# Tuning a minibinder against bacterial phosphopantetheine adenylyltransferase

The starting design is an 89-residue minibinder that lies along an exposed strand of its target, bacterial phosphopantetheine adenylyltransferase, an enzyme of coenzyme A biosynthesis. All structures and binding outcomes here are computer predictions, not measurements.

Target sequence: MSTVLYPGTFNPIHNGHADLVQRASILFDNVVLGIATSPQKDPSVLALRVDLAKLALAHLDNVDVQGFHGLTVDFAKKIGASVILKGIRTVTDFEYEFQMLNMNRVLNPSLETIFLAPSEEFSYISSTLVRQIASYGGDIGHFVHPAIAEAVKDGQIS

Starting binder sequence: SKKARFTMIINDKGVRTTLTLTEKSSSSEESDSQVKEAMKSFLKSYLDLLKEVDDPKEIKKRAEKLVKDAKDKIKDNPDWEASSTVELV

The predicted pose of the binder on its target:
């Protein structure tokens, strides 16, 4: 039984992230979306982000969402994941992710990494762009699940 | 103990391309840098290909050349081996 970890900040989770999770759900028995948090220590915000991501991914049978802090490799070990999923959209993304892969390899050499490209349809979406549109009062419903759009509009998550 | 393995999968415009790199033994920084540069070159060329061509059969033909070029850059690397598939989907 294979489990892959898709780690990230997901601030917010968007349709590009959901596309990658769906692609991973076909390849692995179990997918865990790991929402990394900073040491800001507001567990209620993390819990809300986890719940919203679960709603956005509810159509997939083999996907779980968990919050974590600390090293990604330690979390992967905790949940029994031997594979990390990283999304790539550009060569610049790959450069950064290869550096992270090398660091993770030193910490846990048995951890495998898979790089997936999102479909072209979703490749332009970033959490930064979504947050910028929302900050100007724009409609983000084209880029995120409706529940996430509502939470961002209401100021419950950024 | 366990050897490192990573896989790049690009599935777009009716073609799925997989390029897998497996560490044969403990690697050096120079060996890893060669692998990194080969993968960067492959990714850049593939993304450029996807911008220029829509026909899945032509994409597959060109993708086969791109994975071969990447494997050729890695074939003499003492620490890494490469394998690939290119499929119409």
């Amino acid at each position: 039984m294979s489990t892959v970890l898709y780690p990230g900040t997901f601030n917010p989770i968007h349709n590009g992230h959901a596309d990658l999770v769906q692609r991973a759900s076909i390849l692995f028995d179990n997918v865990v979306l790991g929402i990394a948090t900073s040491p800001q220590k507001d567990p209620s915000v993390l819990a809300l982000r986890v719940d919203l991501a679960k709603l956005a991914l509810a159509h997939l049978d083999n996907v779980d969402v968990q919050g974590f802090h600390g090293l990604t490799v330690d979390f992967a070990k905790k949940i029994g994941a031997s594979v990390i999923l990283k999304g790539i959209r550009t060569v610049t993304d790959f450069e950064y992710e290869f550096q992270m892969l090398n660091m993770n390899r030193v910490l846990n050499p048995s951890l495998e990494t898979i790089f997936l490209a999102p479909s072209e349809e979703f490749s332009y979406i970033s959490s930064t762009l979504v947050r910028q549109i929302a900050s100007y009062g724009g409609d983000i419903g084209h880029f995120v699940h409706p529940a996430i759009a509502e939470a961002v509009k209401d100021g419950q998550i950024s | 103990s366990k050897k490192a393995r990573f896989t790049m999968i690009i599935n777009d415009k009716g073609v799925r391309t997989t390029l897998t790199l497996t560490e044969k033994s403990s690697s050096s920084e120079e060996s890893d840098s060669q692998v990194k540069e080969a993968m960067k070159s492959f990714l850049k060329s593939y993304l450029d290909l996807l911008k220029e061509v829509d026909d899945p059969k032509e994409i597959k033909k060109r993708a086969e050349k791109l994975v071969k070029d990447a494997k050729d850059k890695i074939k003499d690397n003492p620490d890494w081996e490469a394998s690939s598939t290119v499929e119409l989907v």

The binder's first strand pairs with the target's, its R5, T7 and I9 making backbone hydrogen bonds to target T113 and F115. From this strand, F6 reaches into a hydrophobic patch around target F98, L101 and F115. The binder's first helix covers target V91, F94 and F98, while salt bridges engage target E95, R105 and E112. Below, residues belong to the binder unless marked as the target's.

Variant 1 combines A4->Y, K44->L and L47->D. Loop residue A4 rests against target R105; on the helix, K44 lies against target V91 and L47 grazes target R89 and T90. With these mutations, binding is expected to fall sharply relative to the starting design. No reliable pose emerges, so contacts cannot explain the loss, though placing aspartate on a largely hydrophobic helix face may be costly.

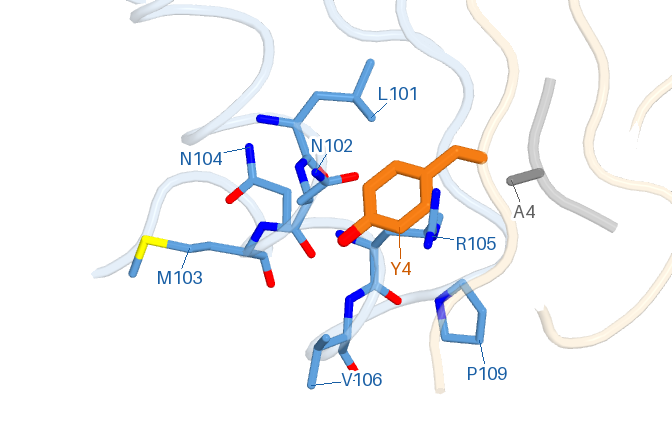
A4->Y near target L101, N102 and R105, with the variant overlaid on the earlier pose (old side chain gray, new one orange, target residues blue). Dashes in these pictures mark polar contacts in a single prediction; the text goes by what most predictions agree on, which may be fewer bonds.

Variant 2 carries K2->V, R5->N and F6->V. Loop residue K2 touches target S110, R5 forms a salt bridge with target E112, and F6 occupies the hydrophobic patch. This binder is predicted to engage the target less tightly than the starting design does. V2 makes only glancing contact, N5 keeps the backbone bond but loses the salt bridge, and V6 no longer reaches target F98 or T113. Lost charge pairing and a less well filled patch may both contribute.

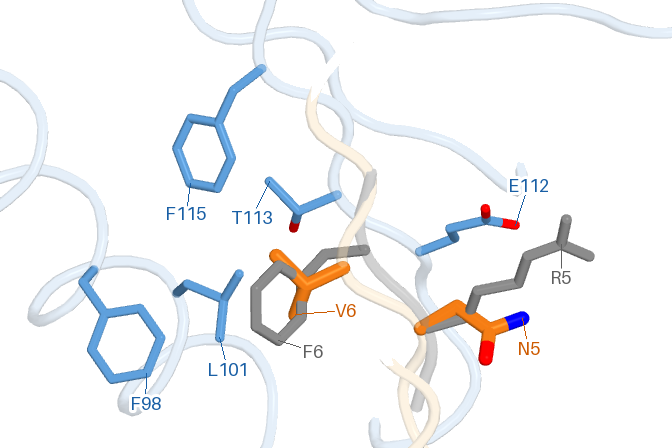
F6->V and R5->N beside target F98, L101, E112, T113 and F115.

Variant 3 introduces K2->N, N11->Q and K44->V. K2 and K44 contact target S110 and V91 respectively, while N11, on the first strand, brushes target R23. Incorporating these mutations is predicted to reduce affinity, so the starting design stays. Q11 gains a hydrogen bond involving backbone with target R23, and V44 still meets target V91, but N2 leaves target S110. These modest shifts do not clearly explain the decline.

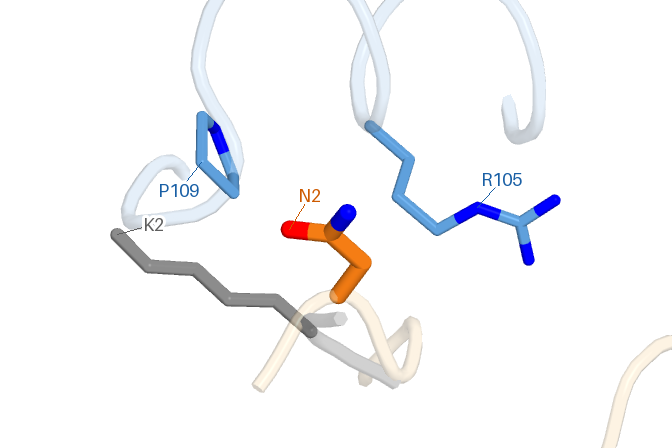
K2->N near target R105 and P109, with the old binder overlaid on the new pose.

Variant 4 makes A4->R, S26->E and L50->Y. A4 touches target R105, whereas S26 in a loop and L50 on the helix have no stable target partner. Computed affinity increases over the starting design, making this the best design so far. R4 lies along target L101 and R105 and hydrogen-bonds to target N102; E26 and Y50 only skim the surface. Elsewhere, D12 and K13 gain salt bridges to target R23 and E120, while S27 and D32 lose their links to target R105. Arginine's reach plausibly outweighs the nearby like charge, although its effect is not isolated.

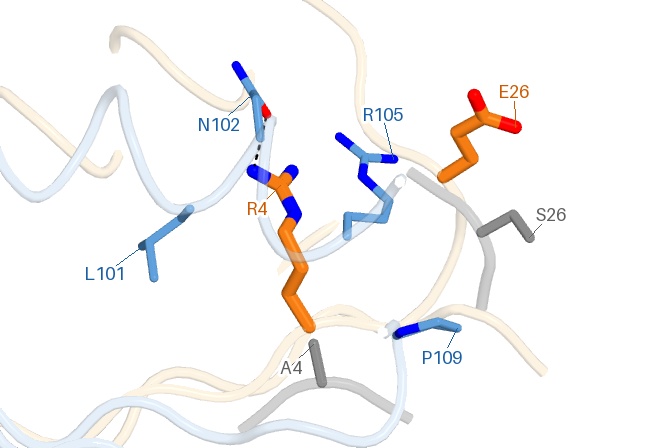
A4->R and S26->E with target L101, N102, R105 and P109.

Variant 5 adds K3->L, N11->S and L47->F to that design. Loop residue K3 grazes target P109, N11 now has a backbone hydrogen bond with target R23, and L47 just reaches target R89 and T90. Binding is expected to increase relative to the best design so far, and all three mutations carry forward. F47 settles against target R89, T90 and A117, S11 preserves the hydrogen bond, and L3 brushes target R105. The larger ring probably fills space that leucine leaves open, though the other mutations may share the credit.

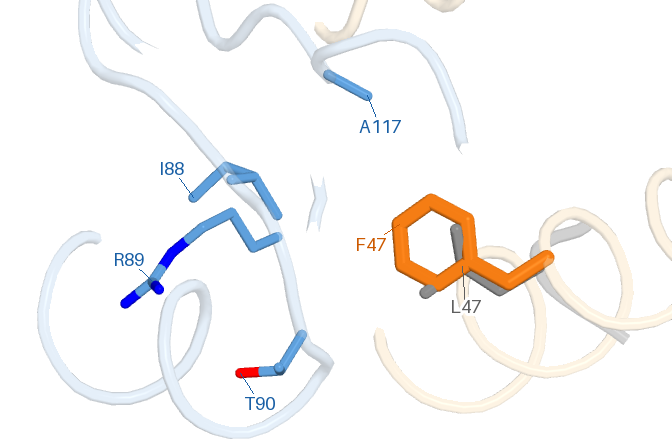
L47->F beside target I88, R89, T90 and A117.

Variant 6 combines R4->E, R5->P and E23->G. R4 hydrogen-bonds to target N102, R5 pairs with target E112, and E23, on the second strand, pairs with target R105. The resulting binder is predicted to hold the target far less tightly than variant 5 does. E4 gains a salt bridge to target R105, but those three earlier interactions vanish, and F6 loses target F98 and L101. Proline, which lacks a backbone amide hydrogen, may disrupt the start of the paired strand.

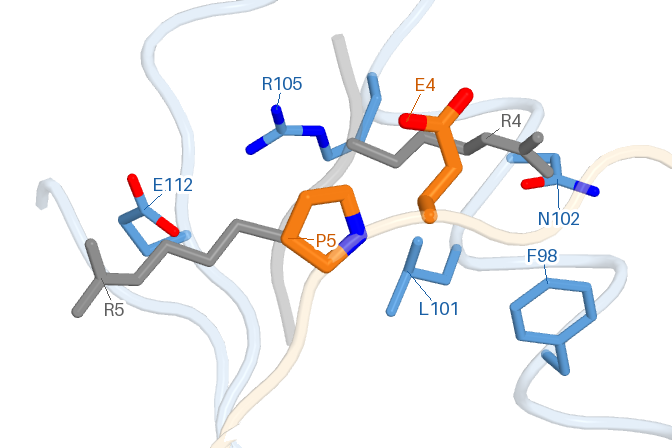
R4->E and R5->P among target F98, L101, N102, R105 and E112.

Variant 7 carries L3->E, F6->G and K36->I. L3 lightly contacts target R105, F6 nestles among target F94, F98, L101 and F115, and helix residue K36 leans on target F98. Incorporating these changes is expected to reduce affinity greatly. I36 contacts target E95 and F98, but E3 has no lasting partner and G6 scarcely meets the patch. Removing the aromatic ring likely leaves a cavity, and glycine may also loosen the strand.

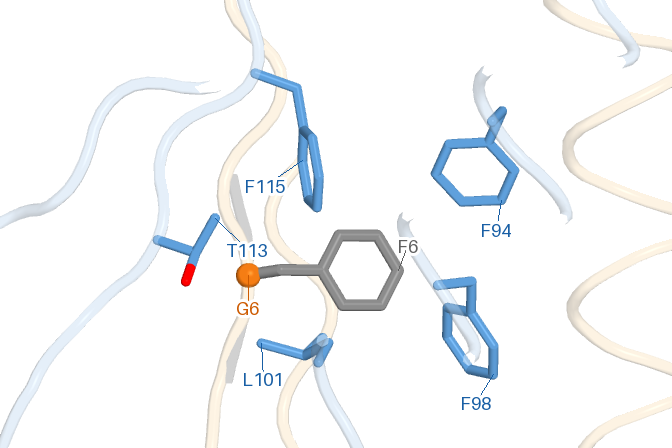
F6->G with target F94, F98, L101, T113 and F115.

Variant 8 restores three starting residues through R4->A, E26->S and F47->L. R4 contacts target L101, N102 and R105, E26 has no steady partner, and F47 covers target R89, T90 and A117. Modelled affinity decreases against variant 5. A4 retains only target R105, L47 makes faint contact, and S26 remains off the interface. This supports a role for the larger side chains at positions 4 and 47, without separating them.

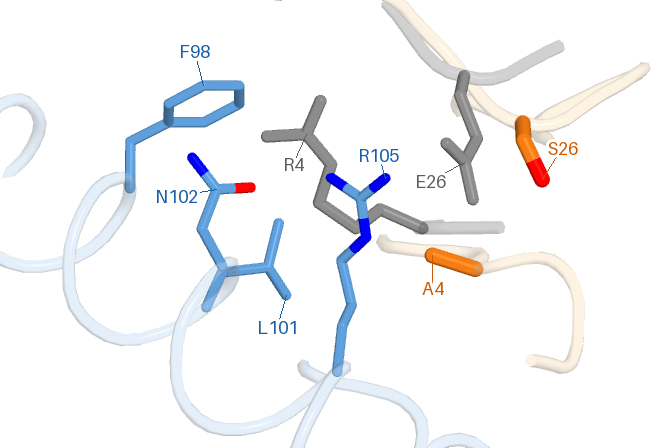
R4->A and E26->S near target F98, L101, N102 and R105.

Variant 9 introduces R4->N, R5->W and M8->F. R4 bonds to target N102, R5 pairs with target E112, and strand residue M8 touches target F94 and F115. Binding is expected to drop steeply relative to the best design so far. N4 keeps only target R105, and W5 replaces the salt bridge with a hydrogen bond and packing. F8 retains methionine's partners, but F47 loses target A117 and D12 its bridge to target R23. Weaker polar anchoring and a rigid ring at position 8 could each unsettle the fit.

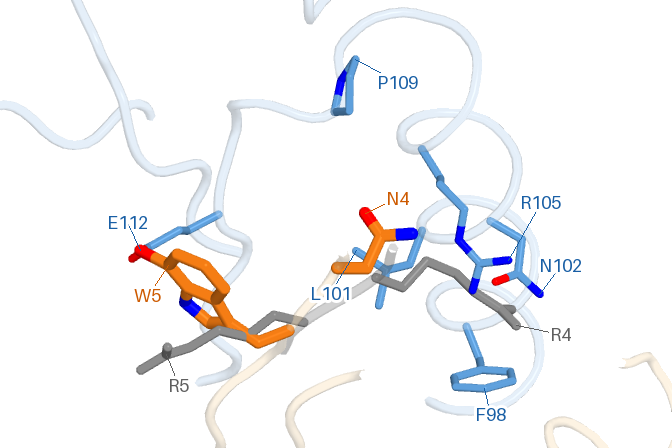
R4->N and R5->W beside target L101, N102, R105 and E112.

Variant 10 makes R16->N, K40->E and K51->L. R16, on the second strand, touches target L27; on the helix, K40 lies over target V91 and forms a salt bridge with target E95, while K51 grazes target E120. This binder is predicted to bind much less tightly than variant 5. N16 and L51 lose contact, and E40 puts a negative charge beside target E95. Turning attraction into repulsion is a likely contributor.

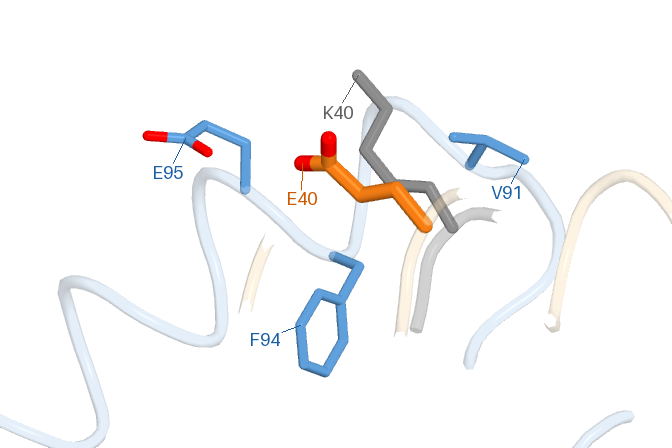
K40->E with target V91, F94 and E95.

Variant 11 pairs D12->E with L21->F. D12, on the first strand, forms a salt bridge with target R23 and touches target S119; L21, on the second, has no stable target contact. Incorporating the pair is predicted to boost affinity, and this becomes the best design so far. E12 keeps the bridge, F21 stays off the interface, and M8 trades target F94 for target L116 and A117. The strand may seat better, but the mutated residues' own contacts do not explain the gain.

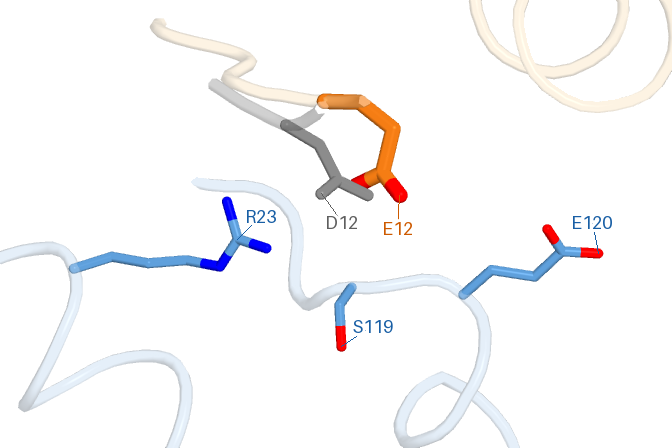
D12->E near target R23, S119 and E120.

Variant 12 combines F6->E and E23->Q. F6 sits in the hydrophobic patch, and E23 pairs with target R105. Computed affinity, with variant 11 as reference, decreases sharply. E6 holds only target L101, Q23 loses the salt bridge, and R4 loses its hydrogen bond to target N102. Burying a carboxylate among nonpolar side chains is probably expensive, with the missing bridge adding to the cost.

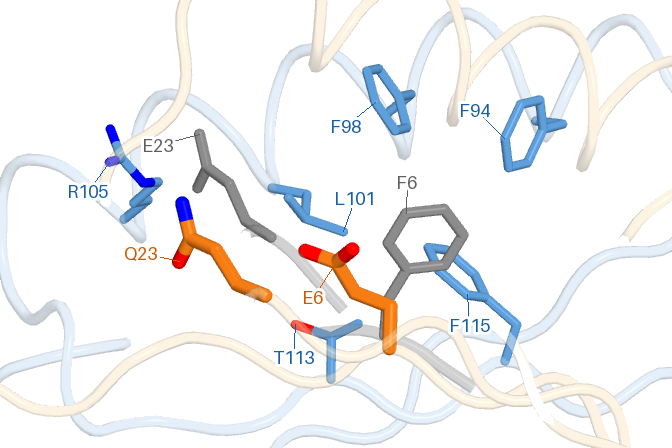
F6->E and E23->Q with target F94, F98, L101, R105 and F115.

Variant 13 carries R5->Y, F6->W and K51->H. R5 pairs with target E112, F6 fills the patch, and K51 now rests on target E120. Binding is expected to fall far below that of the best design so far. Y5 touches target E112 without a salt bridge, and H51 hydrogen-bonds to target E120. W6 loses target F94 and F115, while T7 loses its backbone bond to target T113. Tryptophan may be too bulky here, prying at the paired strands.

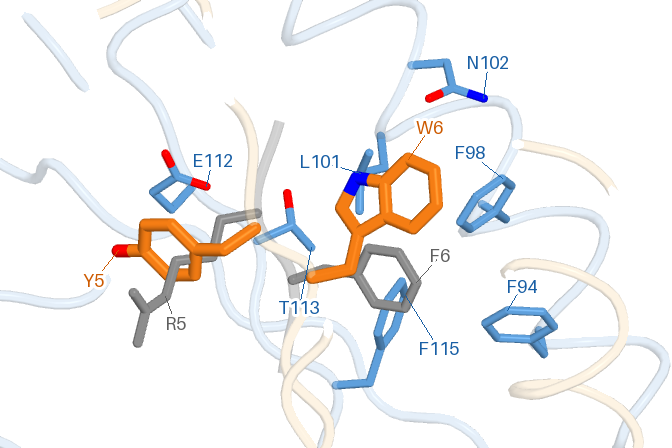
F6->W and R5->Y beside target F94, F98, L101, E112 and F115.

Variant 14 introduces I9->V, F47->I and Y50->F. I9 fits against target L27, I114 and L116, F47 covers target R89, T90 and A117, and Y50 brushes target E120. This binder is predicted to engage the target far less tightly than variant 11 does. V9 keeps the same partners, but I47 only grazes target R89 and F50 has no steady contact. Lost packing at position 47 is the most visible candidate, though the other changes may matter too.

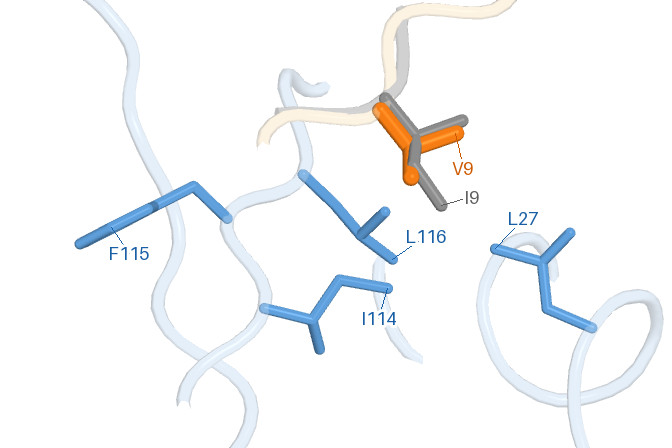
I9->V among target L27, I114, F115 and L116.

Variant 15 makes M8->S and K51->H. M8 lies against target I88, F115, L116 and A117, and K51 against target E120. Incorporating both is expected to reduce affinity relative to variant 11. S8 hardly reaches target I88 and F115, while H51 again hydrogen-bonds to target E120. Small, polar serine probably leaves hydrophobic space unfilled, although a cost from histidine cannot be excluded.

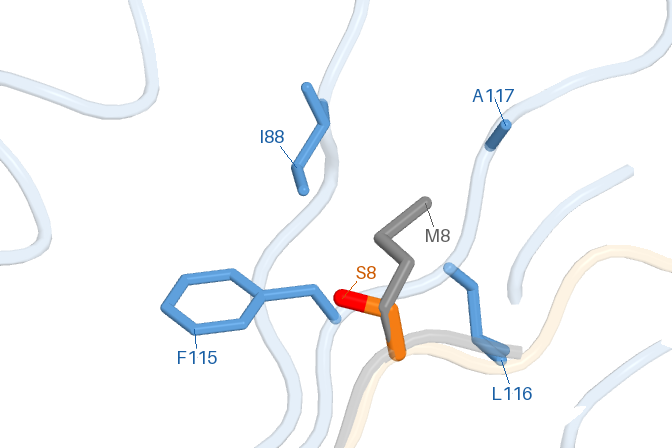
M8->S with target I88, F115, L116 and A117.

Variant 16 pairs K36->F with K40->V. K36 leans on target F98, while K40 touches target V91 and pairs with target E95. Predicted affinity decreases against the best design so far. F36 spreads over target F94, E95 and F98, and V40 meets target F94, but the salt bridge disappears and both F6 and M8 lose some packing. Extra hydrophobic contact on the helix apparently does not repay those losses.

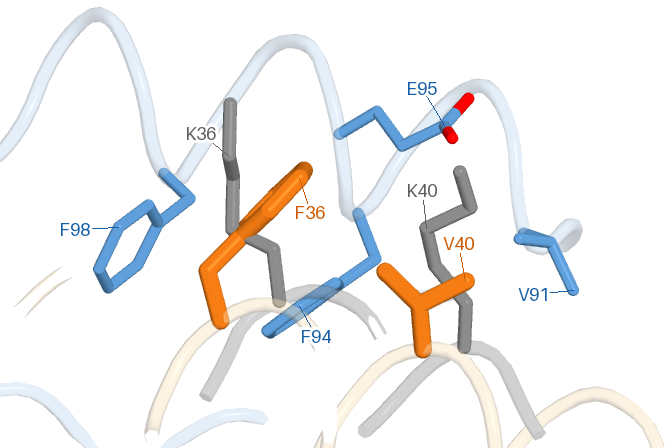
K36->F and K40->V beside target V91, F94, E95 and F98.

The best design overall is variant 11, predicted to bind far better than the start, with a confidently modelled interface. It carries K3->L, A4->R, N11->S, D12->E, L21->F, S26->E, L47->F and L50->Y.

Final binder sequence: SKLRRFTMIISEKGVRTTLTFTEKSESSEESDSQVKEAMKSFLKSYFDLYKEVDDPKEIKKRAEKLVKDAKDKIKDNPDWEASSTVELV

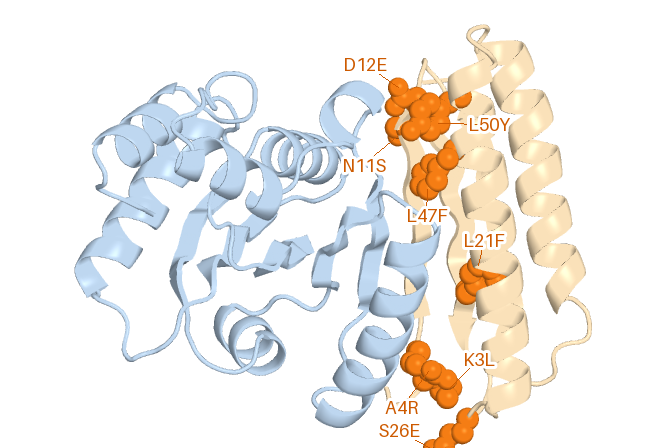
The whole final complex, with the target pale blue, the binder pale orange and side chains that differ from the start as orange spheres.

For this target, the predictions favor a binder strand that pairs with target T113 and F115 and carries well-fitted hydrophobic side chains: phenylalanine at position 6, methionine at 8 and isoleucine at 9. On the helix, they favor an aromatic ring at 47 against target R89, T90 and A117, alongside the packing from M39 and L43, which no variant tests. Around this core they favor long polar side chains: R4 for target N102, R5 for target E112, E12 for target R23, E23 for target R105 and K40 for target E95.

The predictions disfavor shrinking, enlarging or charging position 6, placing proline at 5, putting smaller side chains at 8 or 47, and removing or reversing the positive charge at 40. Because every variant changes several residues together, these preferences are inferences, best supported where they recur, as at positions 5, 6 and 47.